# Minibinder design review: DUF1569 domain-containing protein

The target is a DUF1569 domain-containing protein from Pseudomonadota.

Target sequence: MKRRDFVVSGLALGPGLILAAPVKVQTLTEARIWLDQLEKAPGAKTTGTWPLVSVLEHLSQSIEMSLDGFPQPKSAAFQHTLGAAAFAVFQWRGKMSHGLDEPIPGAPALTAQGDWKPAANRLRAAIARFEANTGPLKPHFAYGALSKAEFAQAHVFHIANHQDEIVSG

Starting binder: QSAEERELESARRSFEALLDEIAEVAEDEDSEELERLVADGRYRFETGDWLDFLPDFVRRLIAFVKSR

The predicted pose of the binder on its target:
């Protein structure tokens, strides 16, 4: 089976000078490094409809619920058809490309405004908790049962997808 | 709107979005197999019988992905 190459980015110094492309995380380790950089960056914000605090809480909820359970899973029929197909496509493309402003079904309300740094700390803790976990994971609300490796991919794809709307000054 | 109606509408949107994504991949990969799958899916979506098509669609898509 041929796996699609996934290139996040890097410096390309060819005939014309190419400045560093935006770096989308490919691992949870890179996600933690990115969060450290984001916390030190002045003027971090989003370009989308959700403020940064909401985005970071949404990402945190997704990881926490992979350990604790999703409140409103899609039907088994959905998970085994559309969910499985979507995840297979994301694995093949090496990225996720769907909806940036859809909350997890049944999830607690997101903080609509305010300081985002507590949410960044929550996300960092969620990543650490996920990585340390050796117990069973809970089925994803859309994709159904995933292995630890597949869930790590899903979390990375989800964080990377939201990176497109997060800027720093 | 009932829970069943909400789930059907969500599935409808998900299928349409998945067709759009696969069409983009088919163009990038120059894949006749994906192009046919997308065409079949869009036809079934437009005629309203896409739910009956879903098992075949998923089987063909996953088989394609695994063949790469």

All structures and outcomes here are computed rather than measured, with each design judged at its predicted interface.

## Variant 1

If L to D at position 54 is tested, it should come out behind the parent, here the starting binder. L54, on binder helix 3, rests against target L82, while the aspartate variant cannot be placed reliably. A charge probably suits this greasy contact poorly, and L54 stays.

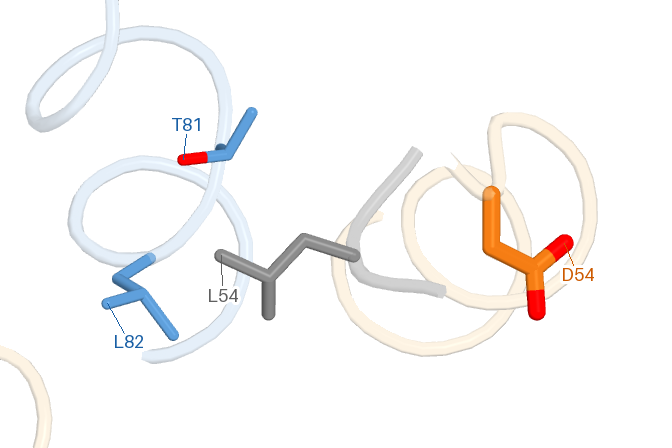
L to D at position 54, overlaid on the parent's pose, with the old side chain gray, the new one orange, and target T81 and L82 blue. Dashes in these pictures mark polar contacts in a single prediction; the text goes by what most predictions agree on, which may be fewer bonds.

## Variant 2

With L to I at position 18, the binder is predicted to bind about as before. L18, on helix 1, touches target A85, A86 and V89. Isoleucine keeps A86 and trades the other two for L82, apparently an even exchange of nonpolar contacts. The parent is retained.

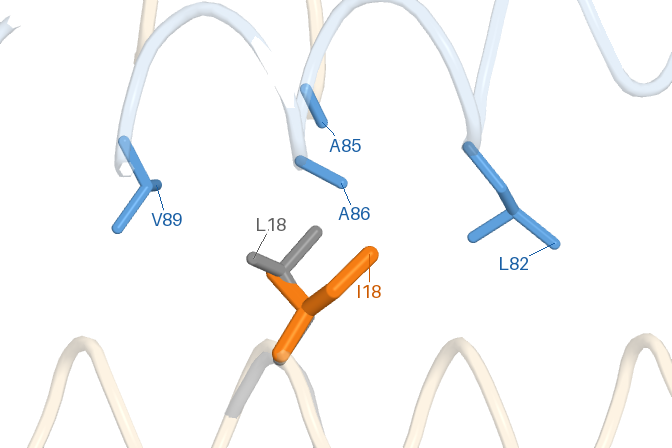
L to I at position 18, with target L82, A85, A86 and V89.

## Variant 3

This variant carries L to Y at position 54 and is predicted to bind more weakly than the parent. Leucine's contact with target L82 gives way to an uncertain binding arrangement. The ring may be too bulky for the site, and the change is dropped.

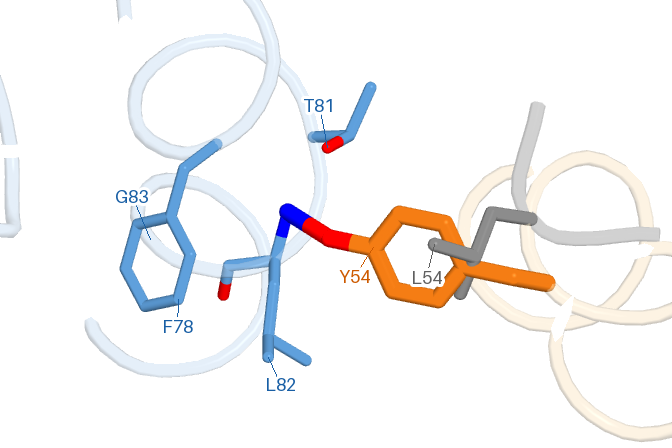
L to Y at position 54, with target F78, T81, L82 and G83.

## Variant 4

K to F at position 66 leaves a weaker predicted binder. K66, on helix 3, has no consistent contact with the target, yet the variant lacks a dependable docking position. The contacts do not explain the loss, and the parent stands.

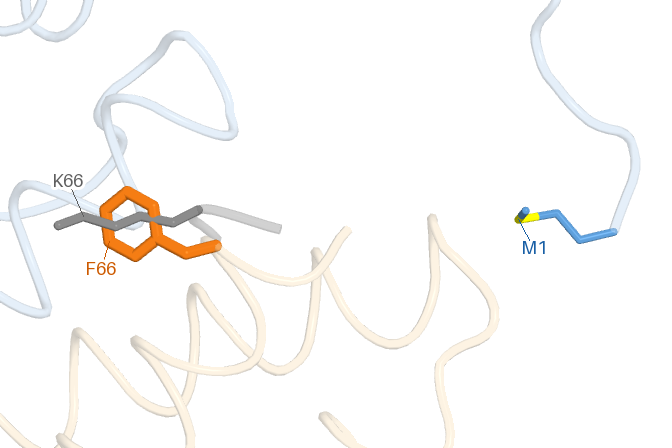
K to F at position 66, with target M1.

## Variant 5

Once L to F at position 54 is introduced, the modelled interaction weakens. Phenylalanine is hydrophobic like the leucine that meets target L82, but the complex becomes uncertain. Taken with aspartate and tyrosine, this suggests that leucine's shape matters as well as its greasiness. L54 remains.

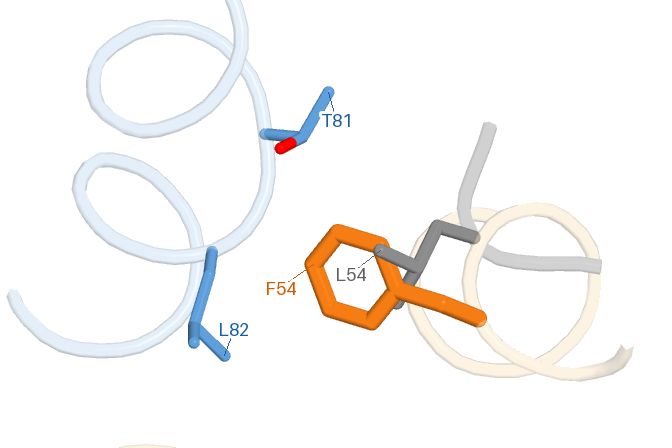
L to F at position 54, with target T81 and L82.

## Variant 6

Swapping V to H at position 58 is expected to weaken binding. V58, on helix 3, sits against target T81 and A85, and with histidine no reliable fit emerges. A larger, more polar ring probably crowds this close approach, and the parent keeps valine.

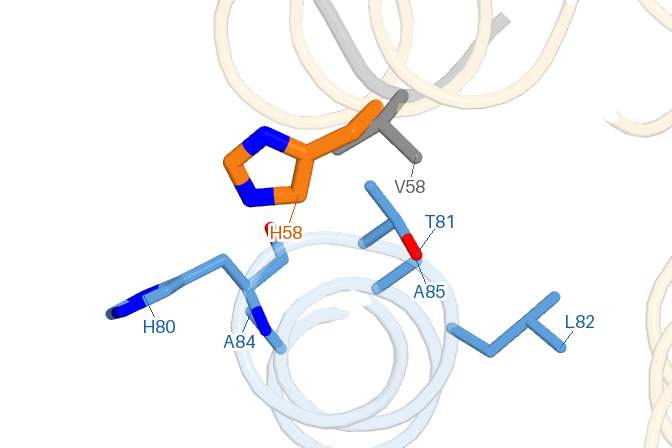
V to H at position 58, with target H80, T81, L82, A84 and A85.

## Variant 7

If K to Y at position 66 is tested, it should come out about level with the parent. Lysine has no regular partner on the target, and tyrosine only grazes target Q91. So slight a contact hardly explains why tyrosine fares better than phenylalanine. The change is not carried forward.

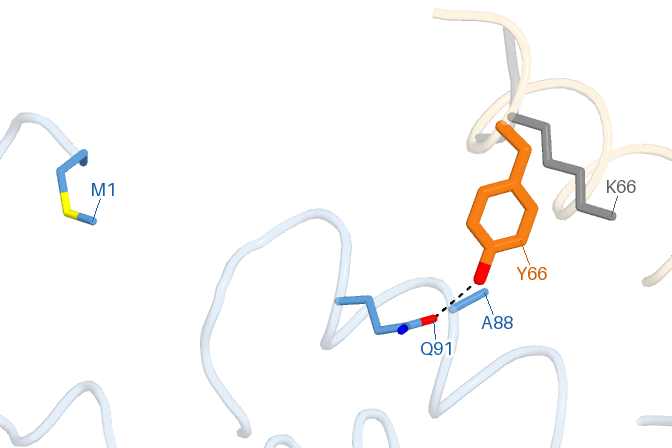
K to Y at position 66, with target M1, A88 and Q91.

## Variant 8

With E to V at position 7, the binder is predicted to bind less readily. E7, on helix 1, hydrogen-bonds to target S75, including its backbone. Valine's side chain cannot make these bonds, which may be why the binder's placement becomes doubtful. E7 stays.

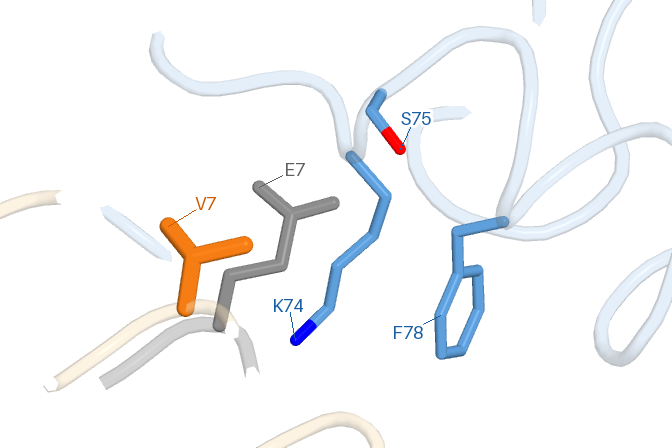
E to V at position 7, with target K74, S75 and F78.

## Variant 9

This variant carries E to H at position 29 and is computed to bind about as strongly as the parent. Both side chains lean on target W92 from helix 1, so histidine seems to do the same job. Binder I62 gains a contact with target A84 without evident benefit. The parent is unchanged.

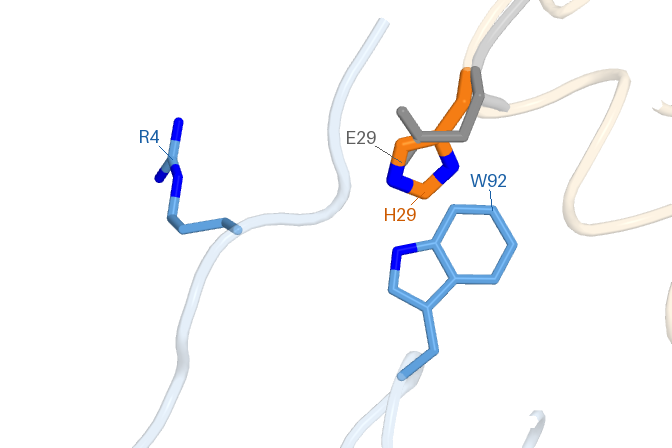
E to H at position 29, with target R4 and W92.

## Variant 10

L to F at position 18 leaves a far stronger predicted binder, which becomes the parent. The ring keeps leucine's contacts with target A85 and A86 and exchanges V89 for L82. It plausibly fills the space over the two small alanines, whereas isoleucine reaches L82 but loses A85.

Shifts elsewhere may contribute. Binder E29 gains a salt bridge to target R93, and binder I62 and V65 meet target A85 and V89, respectively. Binder A11 leaves target F78, and binder E21 loses both its packing and its salt bridge with R93.

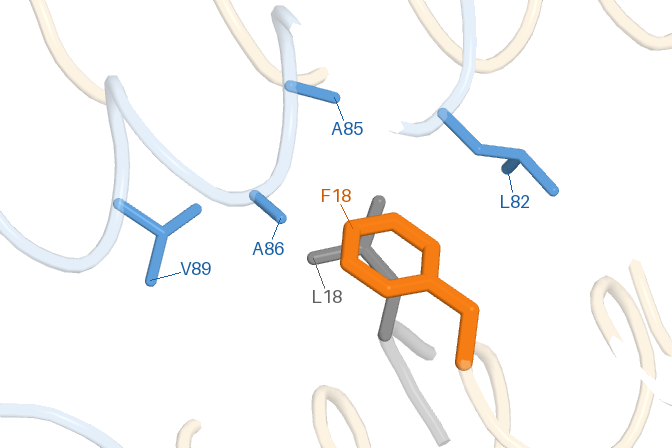
L to F at position 18, with target L82, A85, A86 and V89.

## Variant 11

Once V to A at position 25 and V to R at position 58 are introduced, the predicted interaction weakens sharply. In the parent, V25 on helix 1 touches target W92 and R93, and V58 touches target T81 and A85. The variant has no trustworthy placement. Alanine may leave a gap and arginine may crowd a tight site, but their effects cannot be separated. Neither is kept.

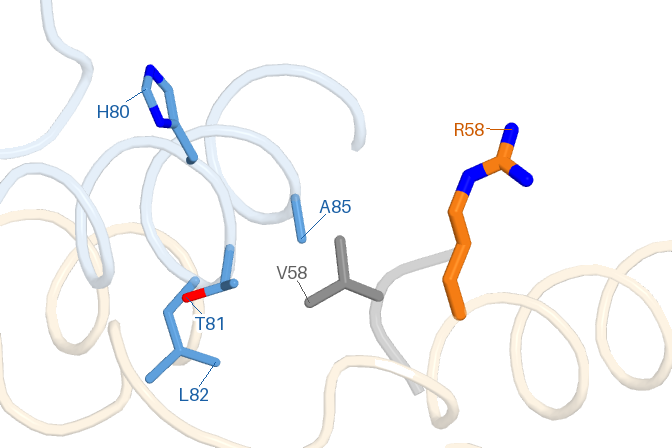
V to R at position 58, overlaid on the parent's pose, with target H80, T81, L82 and A85.

## Variant 12

Swapping V to H at position 25 is expected to give a far weaker binder. Valine nestles against target W92 and R93, while histidine leaves the binding mode unresolved. The site probably favors a compact nonpolar side chain, and V25 stays.

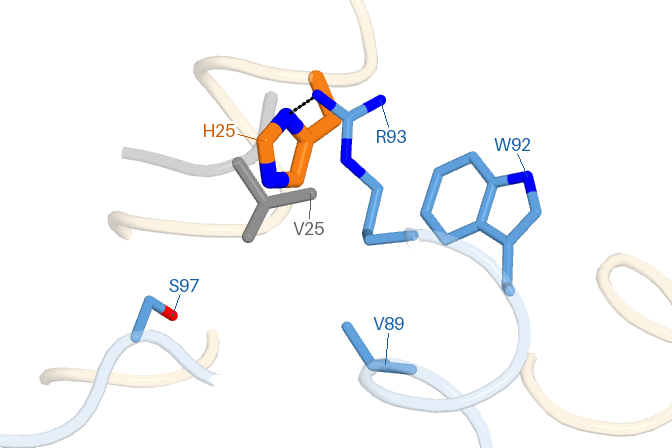
V to H at position 25, with target V89, W92, R93 and S97.

## Variant 13

If D to E at position 28 is tested, it should come out ahead of the parent. Both acids form a salt bridge from helix 1 to target R93, so the contacts alone do not explain the gain. Glutamate's extra methylene may allow a more relaxed geometry. This variant becomes the parent.

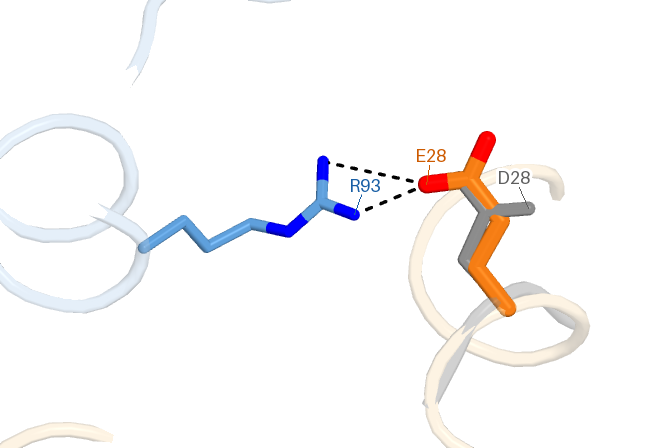
D to E at position 28, with target R93.

## Variant 14

With E to F at position 21, the binder is predicted to bind more readily. In the parent, E21 on helix 1 lies against target F90 and S97 and hydrogen-bonds to S97. Phenylalanine instead covers target V89 and F90, while binder I22 loses touch with V89. Burying this hydrophobic patch seems to outweigh the lost bond, and F21 is carried forward.

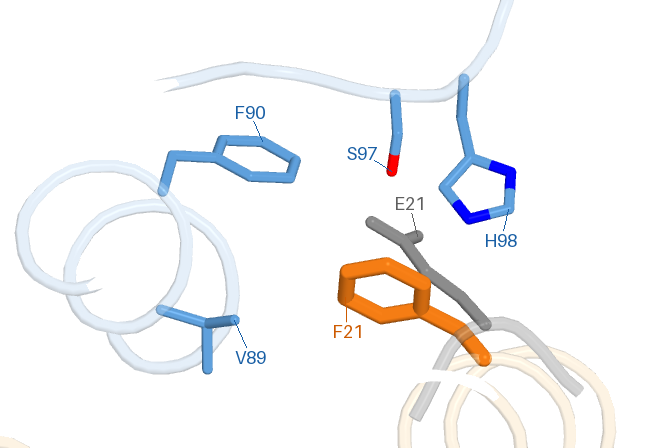
E to F at position 21, with target V89, F90, S97 and H98.

## Variant 15

This variant combines S to V at position 14 with F to Y at position 64, and is predicted to bind far more weakly than the parent. On helix 1, V14 presses on target F78 and L82, which serine only brushes. On helix 3, Y64 keeps phenylalanine's contact with target W92.

Binder I22 regains target V89, but binder E29 loses its salt bridge to target R93 and binder V65 loses target A88. These losses may matter, though neither change can be singled out. Both are dropped.

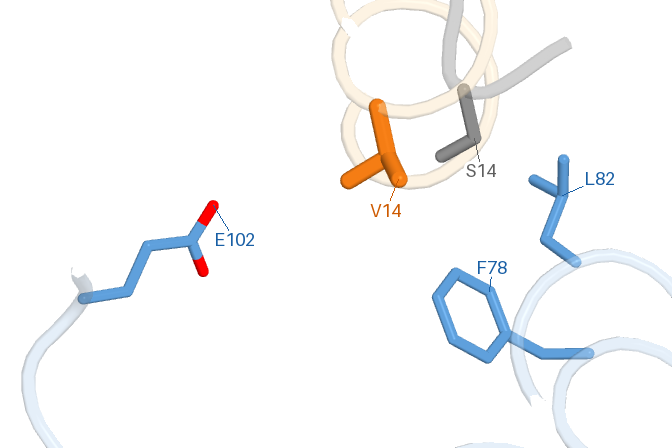
S to V at position 14, with target F78, L82 and E102.

## Variant 16

E to W at position 29 leaves a far weaker predicted binder. Tryptophan still touches target W92 but cannot form glutamate's salt bridge with target R93. Binder L34 and V65 also lose target W92 and V89, respectively. Both the missing charge and the added bulk may be costly, and E29 stays.

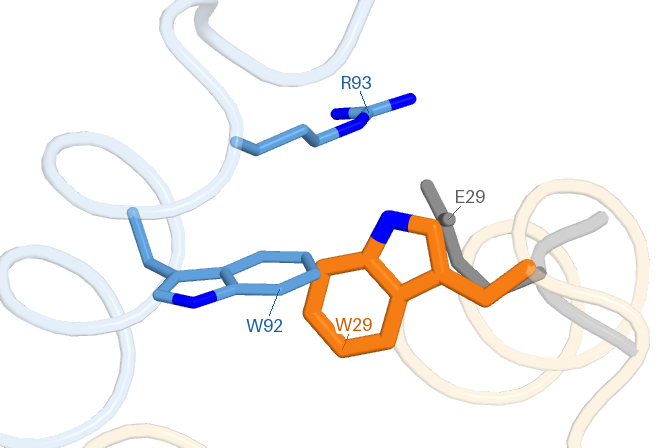
E to W at position 29, with target W92 and R93.

## Variant 17

Once A to L at position 11 and K to R at position 66 are introduced, the modelled interaction strengthens. L11 reaches from helix 1 to target F78, where the parent's alanine makes no lasting contact. Neither residue at position 66 engages the target consistently. The new hydrophobic contact is a possible reason, but neither change is tested alone. Both enter the parent.

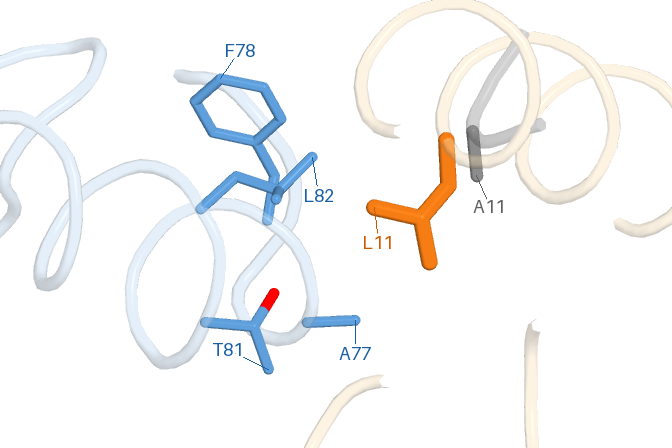
A to L at position 11, with target A77, F78, T81 and L82.

## Variant 18

Swapping L to W at position 61 is expected to weaken binding greatly. L61, on helix 3, rests on target V89, and the tryptophan variant yields no convincing complex. The indole is probably too large to fit between the helices. L61 is retained.

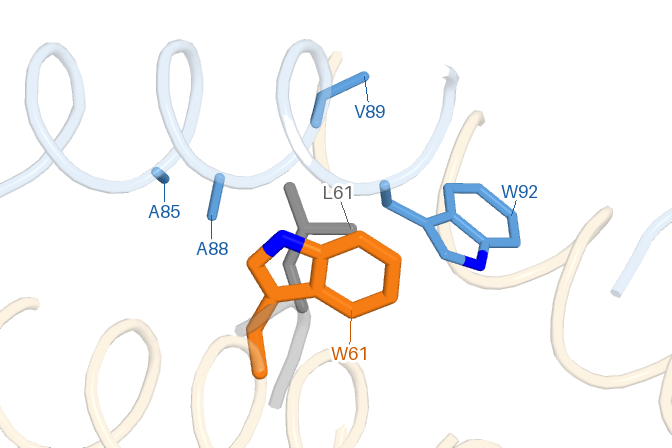
L to W at position 61, with target A85, A88, V89 and W92.

## Variant 19

If L to F at position 11 and V to W at position 58 are tested together, they should come out far behind the parent. F11 adds target A77 and L82 to leucine's contact with F78. W58 keeps valine's contacts with target T81 and A85 and adds a hydrogen bond to the T81 backbone.

However, binder L54 loses target L82, and binder I62 loses target A84. The larger rings may gain contacts at their neighbors' expense, though the share of each is unknown. Neither is kept.

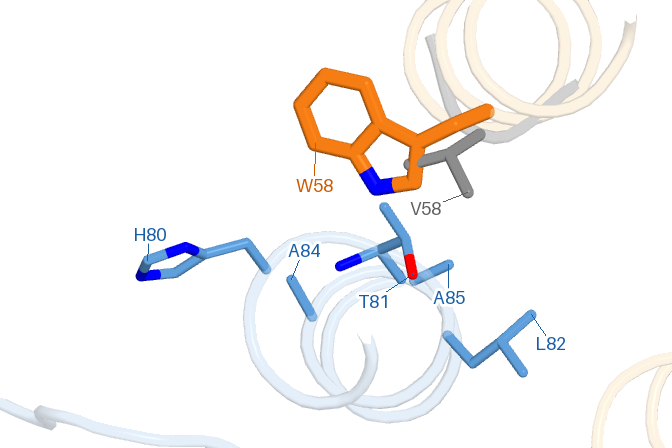
V to W at position 58, with target H80, T81, L82, A84 and A85.

## The resulting design

Variant 17 is the best overall, with a confidently modelled interface and far better predicted binding than the start. It carries A to L at position 11, L to F at position 18, E to F at position 21, D to E at position 28 and K to R at position 66.

Final binder: QSAEERELESLRRSFEAFLDFIAEVAEEEDSEELERLVADGRYRFETGDWLDFLPDFVRRLIAFVRSR

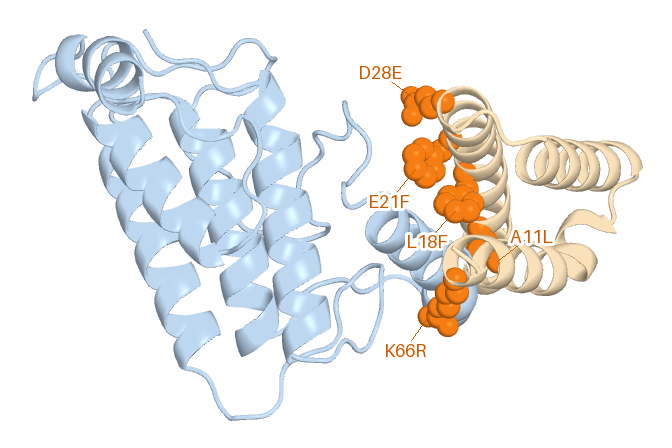
The final complex, with the target pale blue, the binder pale orange and side chains that differ from the start as orange spheres.

## What this target wants from a binder

The predictions favor a hydrophobic face, formed mainly by binder helices 1 and 3, along the target's helical surface from F78 to R93. Phenylalanine suits binder position 18, over target L82, A85 and A86, and position 21, against target V89 and F90. Leucine at position 11 reaches target F78, though its support comes from a paired change.

Elsewhere they favor modest aliphatic side chains: binder V25 against target W92 and R93, L54 against target T81 and L82, V58 against target T81 and A85, and L61 against target V89. Binder L34, F64, V65 and R68 also surround target W92. The preferred polar anchors lie at the two ends, where binder E7 hydrogen-bonds to target S75 and binder E28 and E29 pair with target R93.

The predictions argue against rings at binder positions 25, 54, 58 and 61, an acid at 54, and hydrophobic replacements for the glutamates at 7 and 29. Added bulk appears to help where there is open nonpolar surface to cover, and to hurt where it disturbs existing packing.